# A nanobody against a helical patch of an OmpA-like domain

The target's only tyrosine stood on a helix at the binding site, offering a ring to pack against and a hydroxyl for hydrogen bonding. The target was an OmpA-like domain-containing protein from Betaproteobacteria, and the binder a nanobody.

Target sequence: MALAIQFEPNSSRVRPVSGPVLGTLVAAMQSPELKTSRFIIEGHADGRGAADRNLRLSQERADEVRLYLVALGVHPSRLRAVGKGASEPVRPGDPAAAENRRVRVVTVE

Starting nanobody: QVQLQESGGGLVQAGGSLRLSCAASGNLSGIRAMGWYRQAPGKEREFVASIMSSGLTFYADSVKGRFTISRDNAKNTVYLQMNSLKPEDTAVYYCAVILPRSPGSPEIVIYWGQGTQVTVSS

Here is the predicted structure of the unmutated complex.
């Protein structure tokens, strides 16, 4: 599921406006339905720049979101952060689109 | 290696206030977050509040508007101001520090204090 977590170009910083999204996600992860589940936090970059840089940036975004979830009380063993670079765009016809700069959460049962 | 020293716990009447302190020492390079958790008898340890290195703060819904987390970067000390205390706030309060396993590592480690008892009486 894609999160409404906003990133500036070339940035892995989570903006304060994303706090409510992270809180809602933590509440779901701590719910009886999901409290035994683990998650992959996927970072994604837009298609600007070199592929190796996009992979690094997307990994940093995933790591930053994971850090915030841990700081909000999710045990780190439940979370794995993975960067996807620009390899999975939401808008393939517009690789520079801001929507491609995103984090996706995958439940692992 | 990180050492955490909590202080400020005690017995207080409902409606009262306490201020918890947690001083961190040792290898503090790259601290990403500091925070507070609590554990009541027979319950799992639960999140209370955290402050990121960026200054962003987060609170559990049960303490919003009553508790305030703050940090003194020069002293590497985090504080929890607890106002309007309720009997359900009774717990052992633990300080936590989150930092990378090594400089530049994406892996993170959480260090815990030994805890300080907070008891809120009716």
């Amino acid at each position: 599921m894609a999160l409404a977590i906003q990133f500036e170009p070339n940035s892995s910083r989570v903006r304060p406006v994303s706090g409510p999204v992270l809180g809602t996600l933590v509440a779901a992860m701590q719910s009886p339905e999901l409290k035994t589940s683990r998650f992959i936090i996927e970072g994604h970059a837009d298609g600007r720049g070199a592929a190796d840089r996009n992979l690094r940036l997307s990994q940093e975004r995933a790591d930053e979101v994971r850090l915030y979830l841990v700081a909000l009380g999710v045990h780190p063993s439940r979370l794995r952060a993975v960067g996807k670079g620009a390899s999975e765009p939401v808008r393939p016809g517009d690789p520079a689109a801001a929507e491609n700069r995103r984090v996706r959460v995958v439940t692992v049962e | 290696q990180v050492q955490l020293q909590e202080s400020g716990g005690g017995l207080v009447q409902a409606g009262g206030s306490l201020r918890l302190s947690c001083a961190a020492s040792g290898n503090l390079s790259g601290i990403r977050a500091m925070g507070w958790y609590r554990q009541a008898p027979g319950k799992e340890r639960e999140f209370v509040a955290s402050i990121m290195s960026s200054g962003l703060t987060f609170y559990a819904d049960s303490v919003k508007g009553r508790f305030t987390i703050s940090r003194d970067n020069a002293k590497n000390t985090v504080y929890l101001q607890m106002n309007s205390l309720k009997p359900e706030d009774t717990a052992v309060y633990y300080c936590a520090v989150i930092l990378p396993r090594s400089p530049g590592s994406p892996e993170i480690v959480i260090y815990w204090g030994q805890g300080t008892q907070v008891t809120v009486s009716s």

All structures and effects on binding were predicted computationally, not measured. Numbering runs sequentially along each chain rather than following an antibody scheme.

Initially, the binder's CDR2 loop covered target Tyr68, CDR1 reached target Leu67, and CDR3 gathered around target Val70. Framework residues Tyr37 and Phe47 met the end of the helix.

## Step 1: R32K, S54E, L56R, I108L

With these substitutions included, the binder was predicted to outbind the starting design, and it became the running best. In CDR2, Ser54 had only grazed target Tyr68, whereas the longer Glu54 hydrogen-bonded to it, despite the like charge of target Glu64 nearby. Arg56 stayed against Tyr68 but exchanged packing on target Pro16 for a hydrogen bond to the target's Val14 backbone. Lys32 and Leu108 kept their predecessors' contacts, so the new hydrogen bonds plausibly helped.

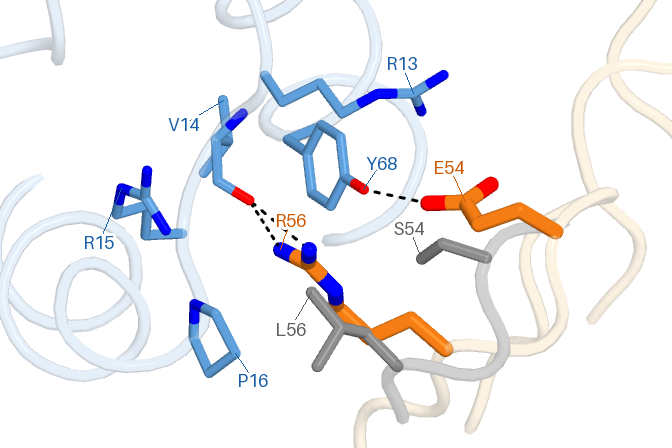
L56R and S54E beside target Val14, Pro16 and Tyr68, with old side chains gray, new ones orange and target residues blue. These views use one predicted model apiece and draw its polar contacts as dashes; the discussion ignores those that don't recur across predictions.

## Step 2: K32R, R56V, I98V, P106H

Predicted binding moved sharply downward. Val56 lost the bond to target Val14 and scarcely reached Tyr68, while Val98 in CDR3 lost target Ala71. His106 traded a backbone hydrogen bond to target Arg66 for a bond to Asp63, and Arg32 stayed on target Leu67. The shorter valines may have left the interface underpacked.

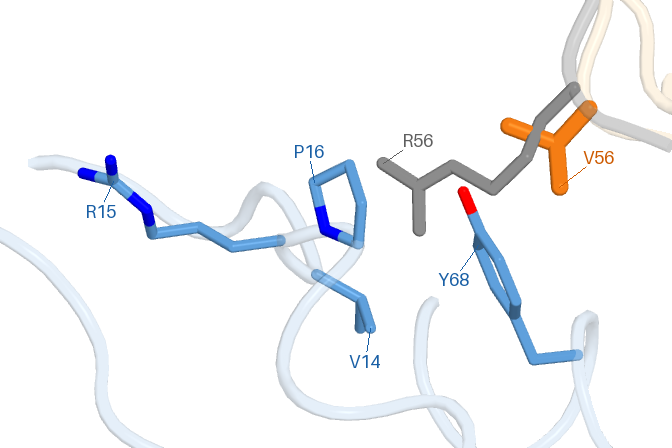
R56V beside target Val14, Pro16 and Tyr68.

## Step 3: K32M, S50Y

When introduced together, these substitutions severely impaired predicted binding. Lys32 had rested on target Leu67, and Ser50 in CDR2 had hydrogen-bonded to the target's Ala71 backbone. The variant could not be placed reliably, so crowding by the bulky tyrosine remained a conjecture.

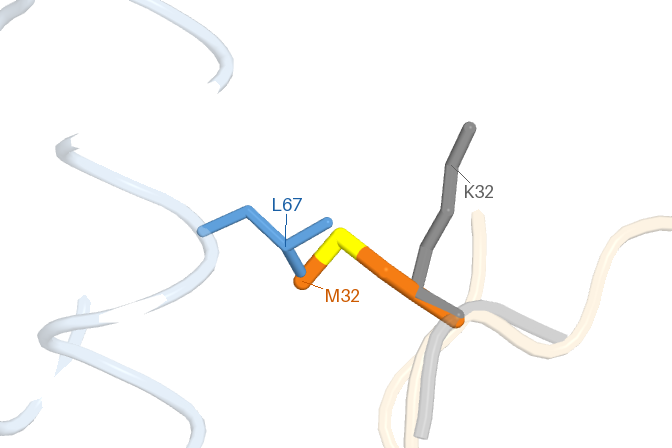
K32M laid onto the earlier pose beside target Leu67.

## Step 4: R56H, F58L, E107D

With this set, the binder was expected to outbind the running best, and it took that place. His56 packed against target Pro16 and hydrogen-bonded to Tyr68, a dual role suited to a compact polar ring. Leu58 kept target Tyr68 and Leu72, while position 107 remained peripheral. A hydrogen bond to the target's Ala71 backbone passed from binder Ser50 to Tyr37, which left target Gly73, and binder Phe47 gained packing on Ala71. No substitution could be credited alone.

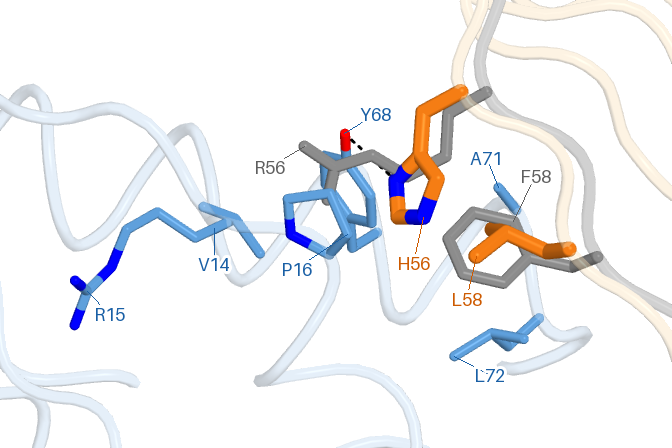
R56H and F58L beside target Pro16, Tyr68 and Leu72.

## Step 5: L58I, P106E

The predicted direction of binding was downward. Ile58, branched closer to the backbone than leucine, kept target Tyr68 but lost Leu72. Glu106 retained the backbone bond to target Arg66 while bringing negative charge near target Asp63. Lost packing or repulsion could have been responsible.

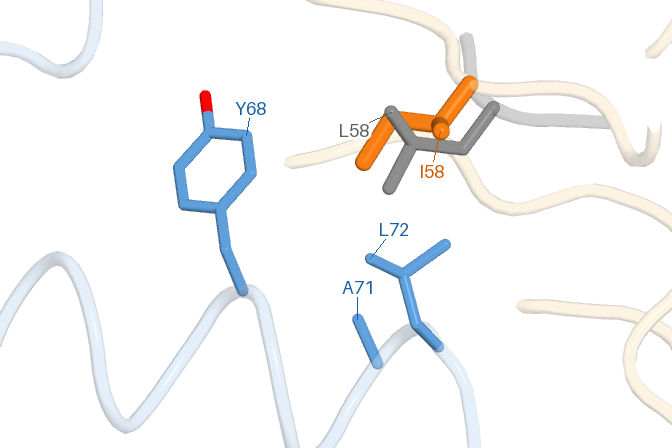
L58I beside target Tyr68, Ala71 and Leu72.

## Step 6: M52V, L108M, I110S

In this binder, these substitutions greatly weakened predicted binding, leaving no dependable pose. Met52 in CDR2 had spanned target Leu67, Tyr68 and Ala71, while Leu108 and Ile110 in CDR3 had shared target Val70. A short valine and a polar serine probably covered this nonpolar surface poorly.

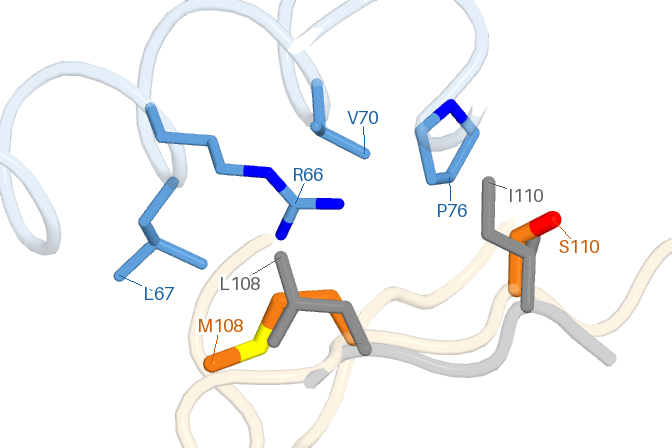
L108M and I110S beside target Leu67, Val70 and Pro76.

## Step 7: I31A, E54S, H56L, P106S

Carrying these substitutions, the binder was predicted to underperform the running best. Ser54 and Leu56 gave up their positions' hydrogen bonds to target Tyr68, and Leu56 also missed target Pro16. Position 31 made no lasting contact either way, and Ser106 kept the backbone bond to target Arg66, suggesting that the cost lay in CDR2.

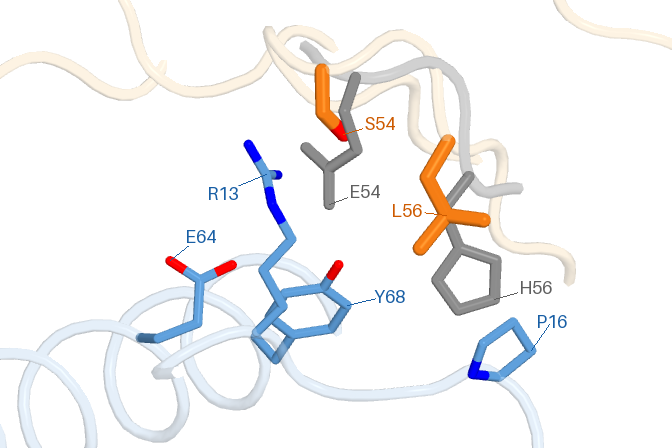
H56L and E54S beside target Arg13, Pro16, Glu64 and Tyr68.

## Step 8: L58Q, I98V, D107E

Computed binding fell steeply, and the binder's placement became uncertain. Leu58 had covered target Tyr68 and Leu72, and Ile98 target Val70 and Ala71, whereas Asp107 had only brushed target Arg66. Making one hydrophobic contact polar while shortening another may have undermined the packing.

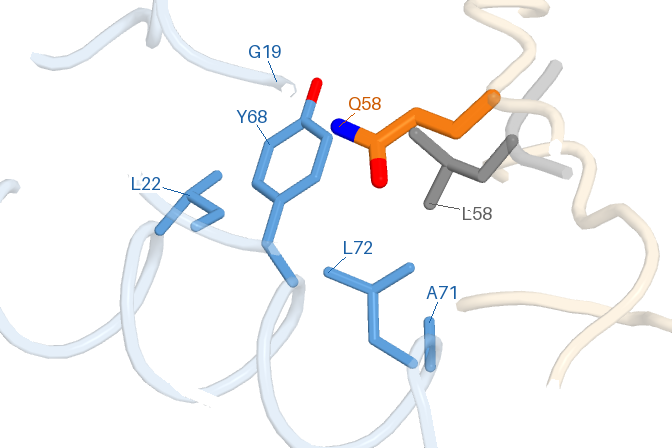
L58Q beside target Tyr68, Ala71 and Leu72.

## Step 9: S50A, P106S

When introduced into this binder, the pair improved predicted binding and was carried forward. Ser50 no longer hydrogen-bonded to target Ala71, so alanine kept the same light touch while perhaps shedding an unsatisfied hydroxyl. Ser106 lay against target Asp63, replacing proline's backbone bond to Arg66. P106S had also appeared in step 7, and its own contribution was never isolated.

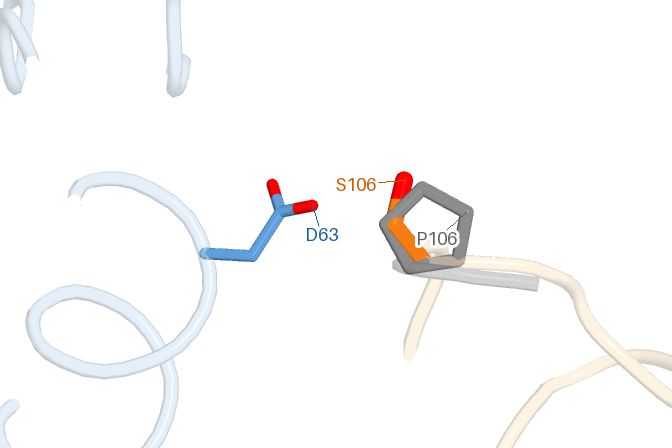
P106S beside target Asp63.

## Step 10: A50S, M52F, H56L

With these included, the binder was expected to fall far short of the running best. Phe52 touched the same target residues as methionine, and position 50 still only skimmed target Ala71. However, Leu56 could not hydrogen-bond to target Tyr68, and binder Leu58 lost its packing there. A disturbed fit around the tyrosine was a plausible cause.

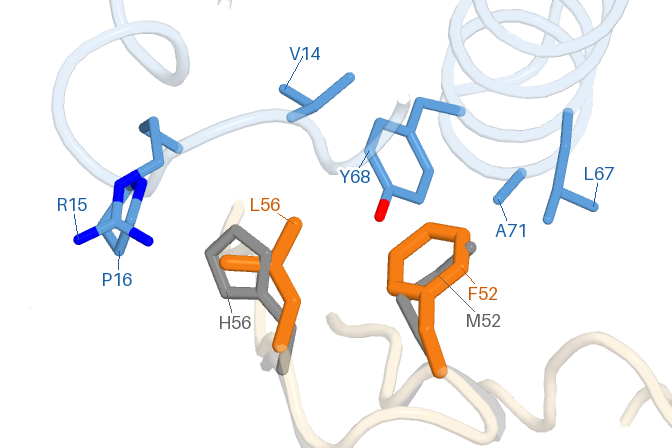
M52F and H56L beside target Pro16, Leu67, Tyr68 and Ala71.

## Step 11: M52L, H56G

The direction of modelled binding was downward. Leu52 lost target Ala71, Gly56 gave up target Pro16 and Tyr68, and binder Glu54 lost its hydrogen bond too. New contacts from binder Leu108 to target Arg66 and Pro76 apparently did not compensate.

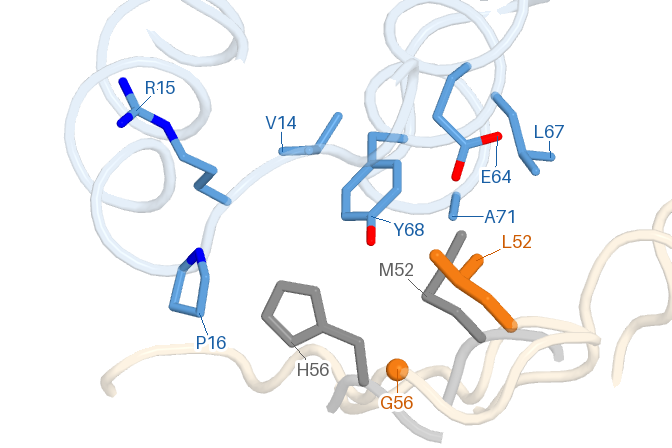
M52L and H56G beside target Pro16, Leu67, Tyr68 and Ala71.

## Step 12: A50P, E54D, I98S, L108N

Together, these substitutions strongly impaired predicted binding, and no credible complex emerged. Polar residues replaced Ile98 and Leu108, which had both covered target Val70. That loss of hydrophobic surface may have been compounded by aspartate's shorter reach toward target Tyr68 or by backbone strain from proline.

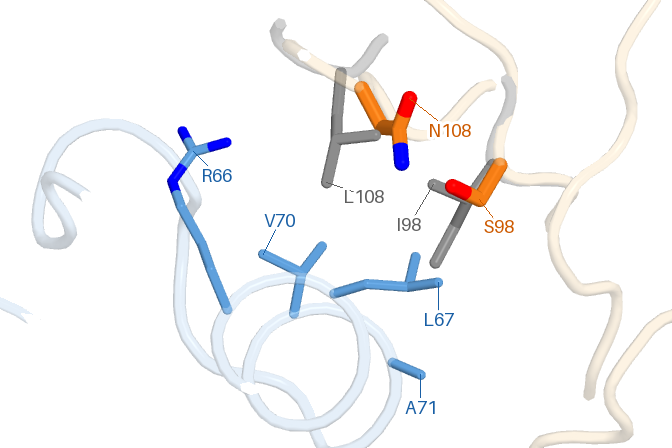
L108N and I98S laid onto the earlier pose beside target Leu67, Val70 and Ala71.

## Step 13: K32R, M52E, L108Y, I110P

This variant was predicted to trail the running best by a wide margin, and it had no trustworthy pose. Glu52 put a charge where methionine had covered target Leu67, Tyr68 and Ala71, a likely penalty. Tyrosine and proline may also have distorted CDR3 over target Val70, whereas Arg32 had fitted against target Leu67 before.

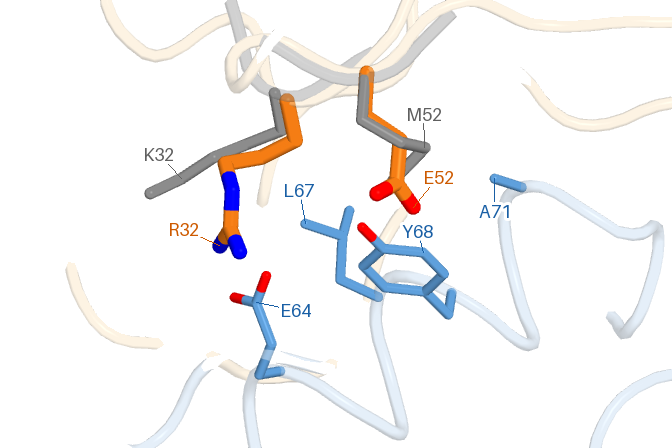
M52E and K32R laid onto the earlier pose beside target Glu64, Leu67, Tyr68 and Ala71.

## Step 14: K32D, M52K, H56F, I110V

Predicted binding dropped sharply, with no reliable geometry to explain why. Position 52 was again charged, now positively, consistent with a need for nonpolar packing there. In addition, Phe56 lacked histidine's means of hydrogen bonding to target Tyr68, and Asp32 and Val110 shortened the side chains that had met target Leu67 and Pro76, respectively.

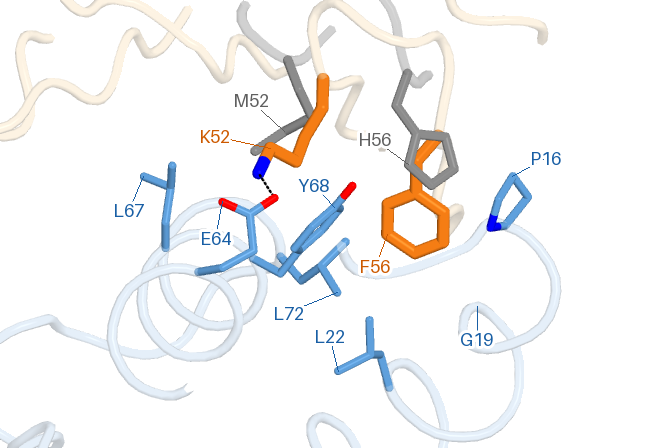
H56F and M52K beside target Pro16, Glu64, Leu67 and Tyr68.

## Step 15: K32F, M52Y, L58F, L108W

Introducing these aromatics greatly reduced predicted binding and left the pose unresolved. Binder Lys32, Met52 and Leu108 had all converged on target Leu67, with Leu58 on neighboring Tyr68. Large rigid rings may have overfilled a space that aliphatic chains could share.

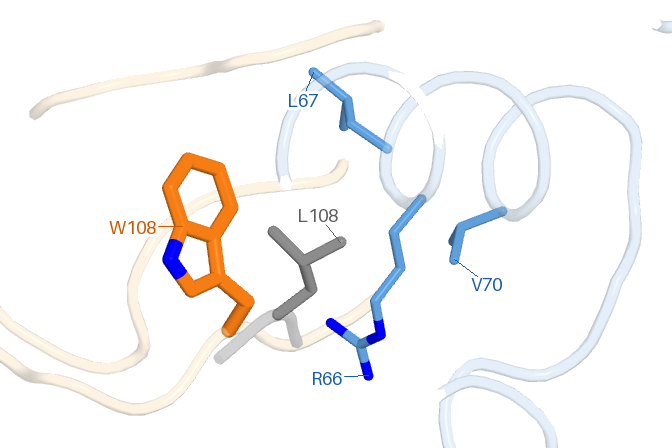
L108W laid onto the earlier pose beside target Arg66, Leu67 and Val70.

## Step 16: L58Y, I110F

With this pair, the binder was expected to lag far behind the running best. Tyr58 kept target Leu72 but left Tyr68 for Gly19, and Phe110 lost target Pro76. Binder His56 also lost its bond to Tyr68, and Ile98 its contact with target Val70, suggesting that the added bulk displaced neighbors.

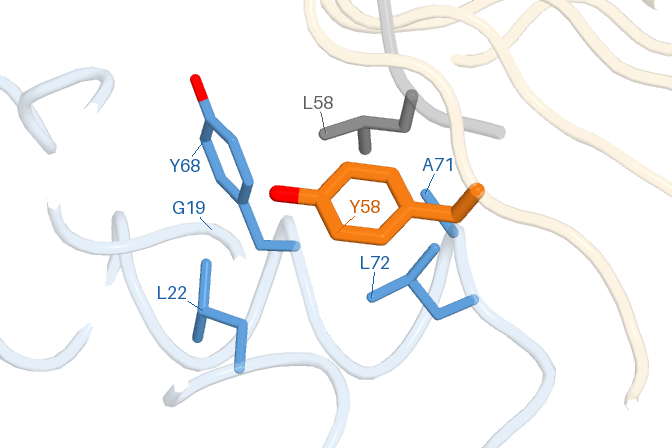
L58Y beside target Gly19, Tyr68 and Leu72.

## Step 17: E54H, I110S

Computed binding went far downward, without a convincing pose. The pair removed the glutamate bonded to target Tyr68 and the isoleucine covering target Val70 and Pro76. Any relief of repulsion from target Glu64 was apparently outweighed, although I110S, as in step 6, could not be blamed alone.

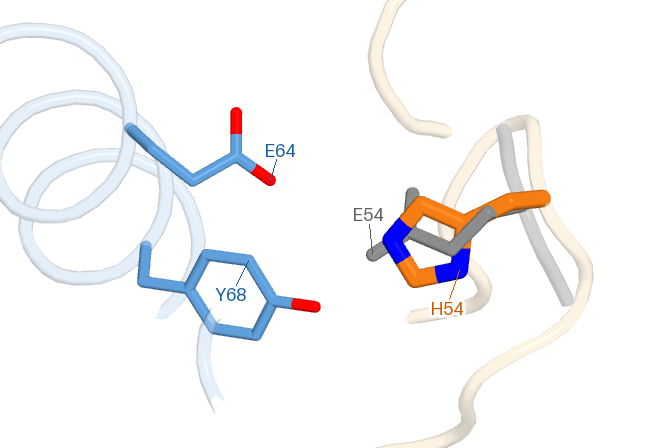
E54H laid onto the earlier pose beside target Glu64 and Tyr68.

## Step 18: E54S, I98L, D107G

When introduced, these substitutions severely impaired modelled binding. Ser54 lost the hydrogen bond to target Tyr68, but Leu98 kept target Val70 and Ala71, and position 107 stayed clear of the target. The contacts did not readily explain so large a drop.

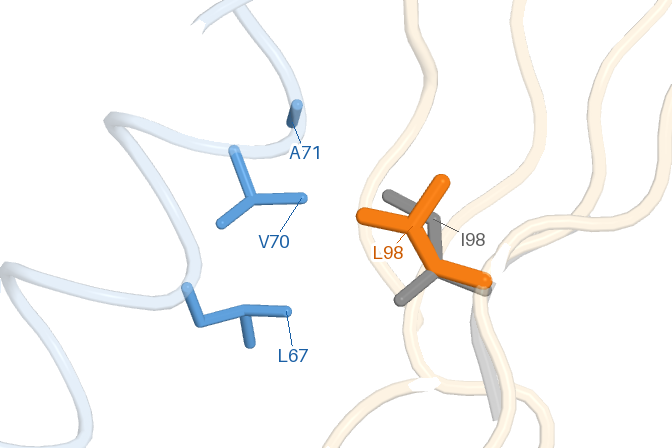
I98L beside target Leu67, Val70 and Ala71.

## Step 19: H56G, L58F, S106D

With this set, the binder was predicted to underperform the running best. Gly56 again gave up target Pro16 and Tyr68, and Asp106 placed a like charge beside target Asp63. These costs seemingly exceeded any gain from Phe58 reaching target Gly19 or from the restored backbone bond to target Arg66.

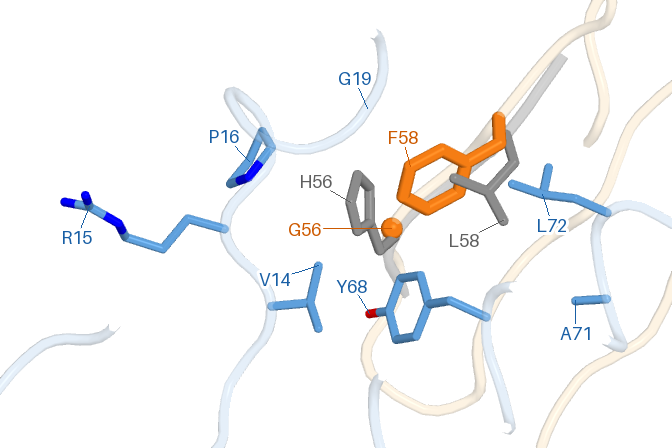
L58F and H56G beside target Pro16, Gly19, Tyr68 and Leu72.

## The resulting design

The overall best was the design from step 9, predicted to bind far better than the start. It carried R32K, S50A, S54E, L56H, F58L, P106S, E107D and I108L.

Final sequence: QVQLQESGGGLVQAGGSLRLSCAASGNLSGIKAMGWYRQAPGKEREFVAAIMSEGHTLYADSVKGRFTISRDNAKNTVYLQMNSLKPEDTAVYYCAVILPRSPGSSDLVIYWGQGTQVTVSS

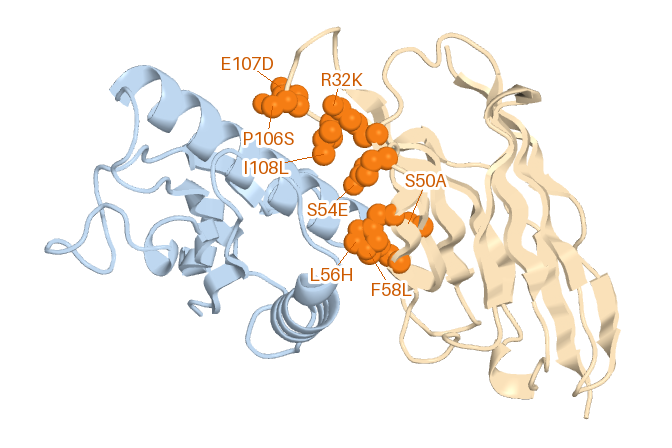
The final complex, with the target pale blue, the binder pale orange and side chains that differ from the start as orange spheres.

## What this target wanted

Because substitutions always came in groups, preferences at single positions were inferences. The predictions favored surrounding target Tyr68 with hydrogen-bonding partners, binder Glu54 and His56, and with nonpolar, nonaromatic side chains, Met52 and Leu58. They also favored aliphatic Ile98, Leu108 and Ile110 around target Val70, and small neutral residues at binder positions 50 and 106. Lys32 on target Leu67 and the unchanged framework residues Tyr37 and Phe47 at target Ala71 completed the interface.

The predictions disfavored combinations that replaced binder Met52, removed hydrogen bonds to target Tyr68, or put an acid at binder position 106 beside target Asp63. They ran strongly against designs that made the aliphatic CDR3 contacts polar or aromatic.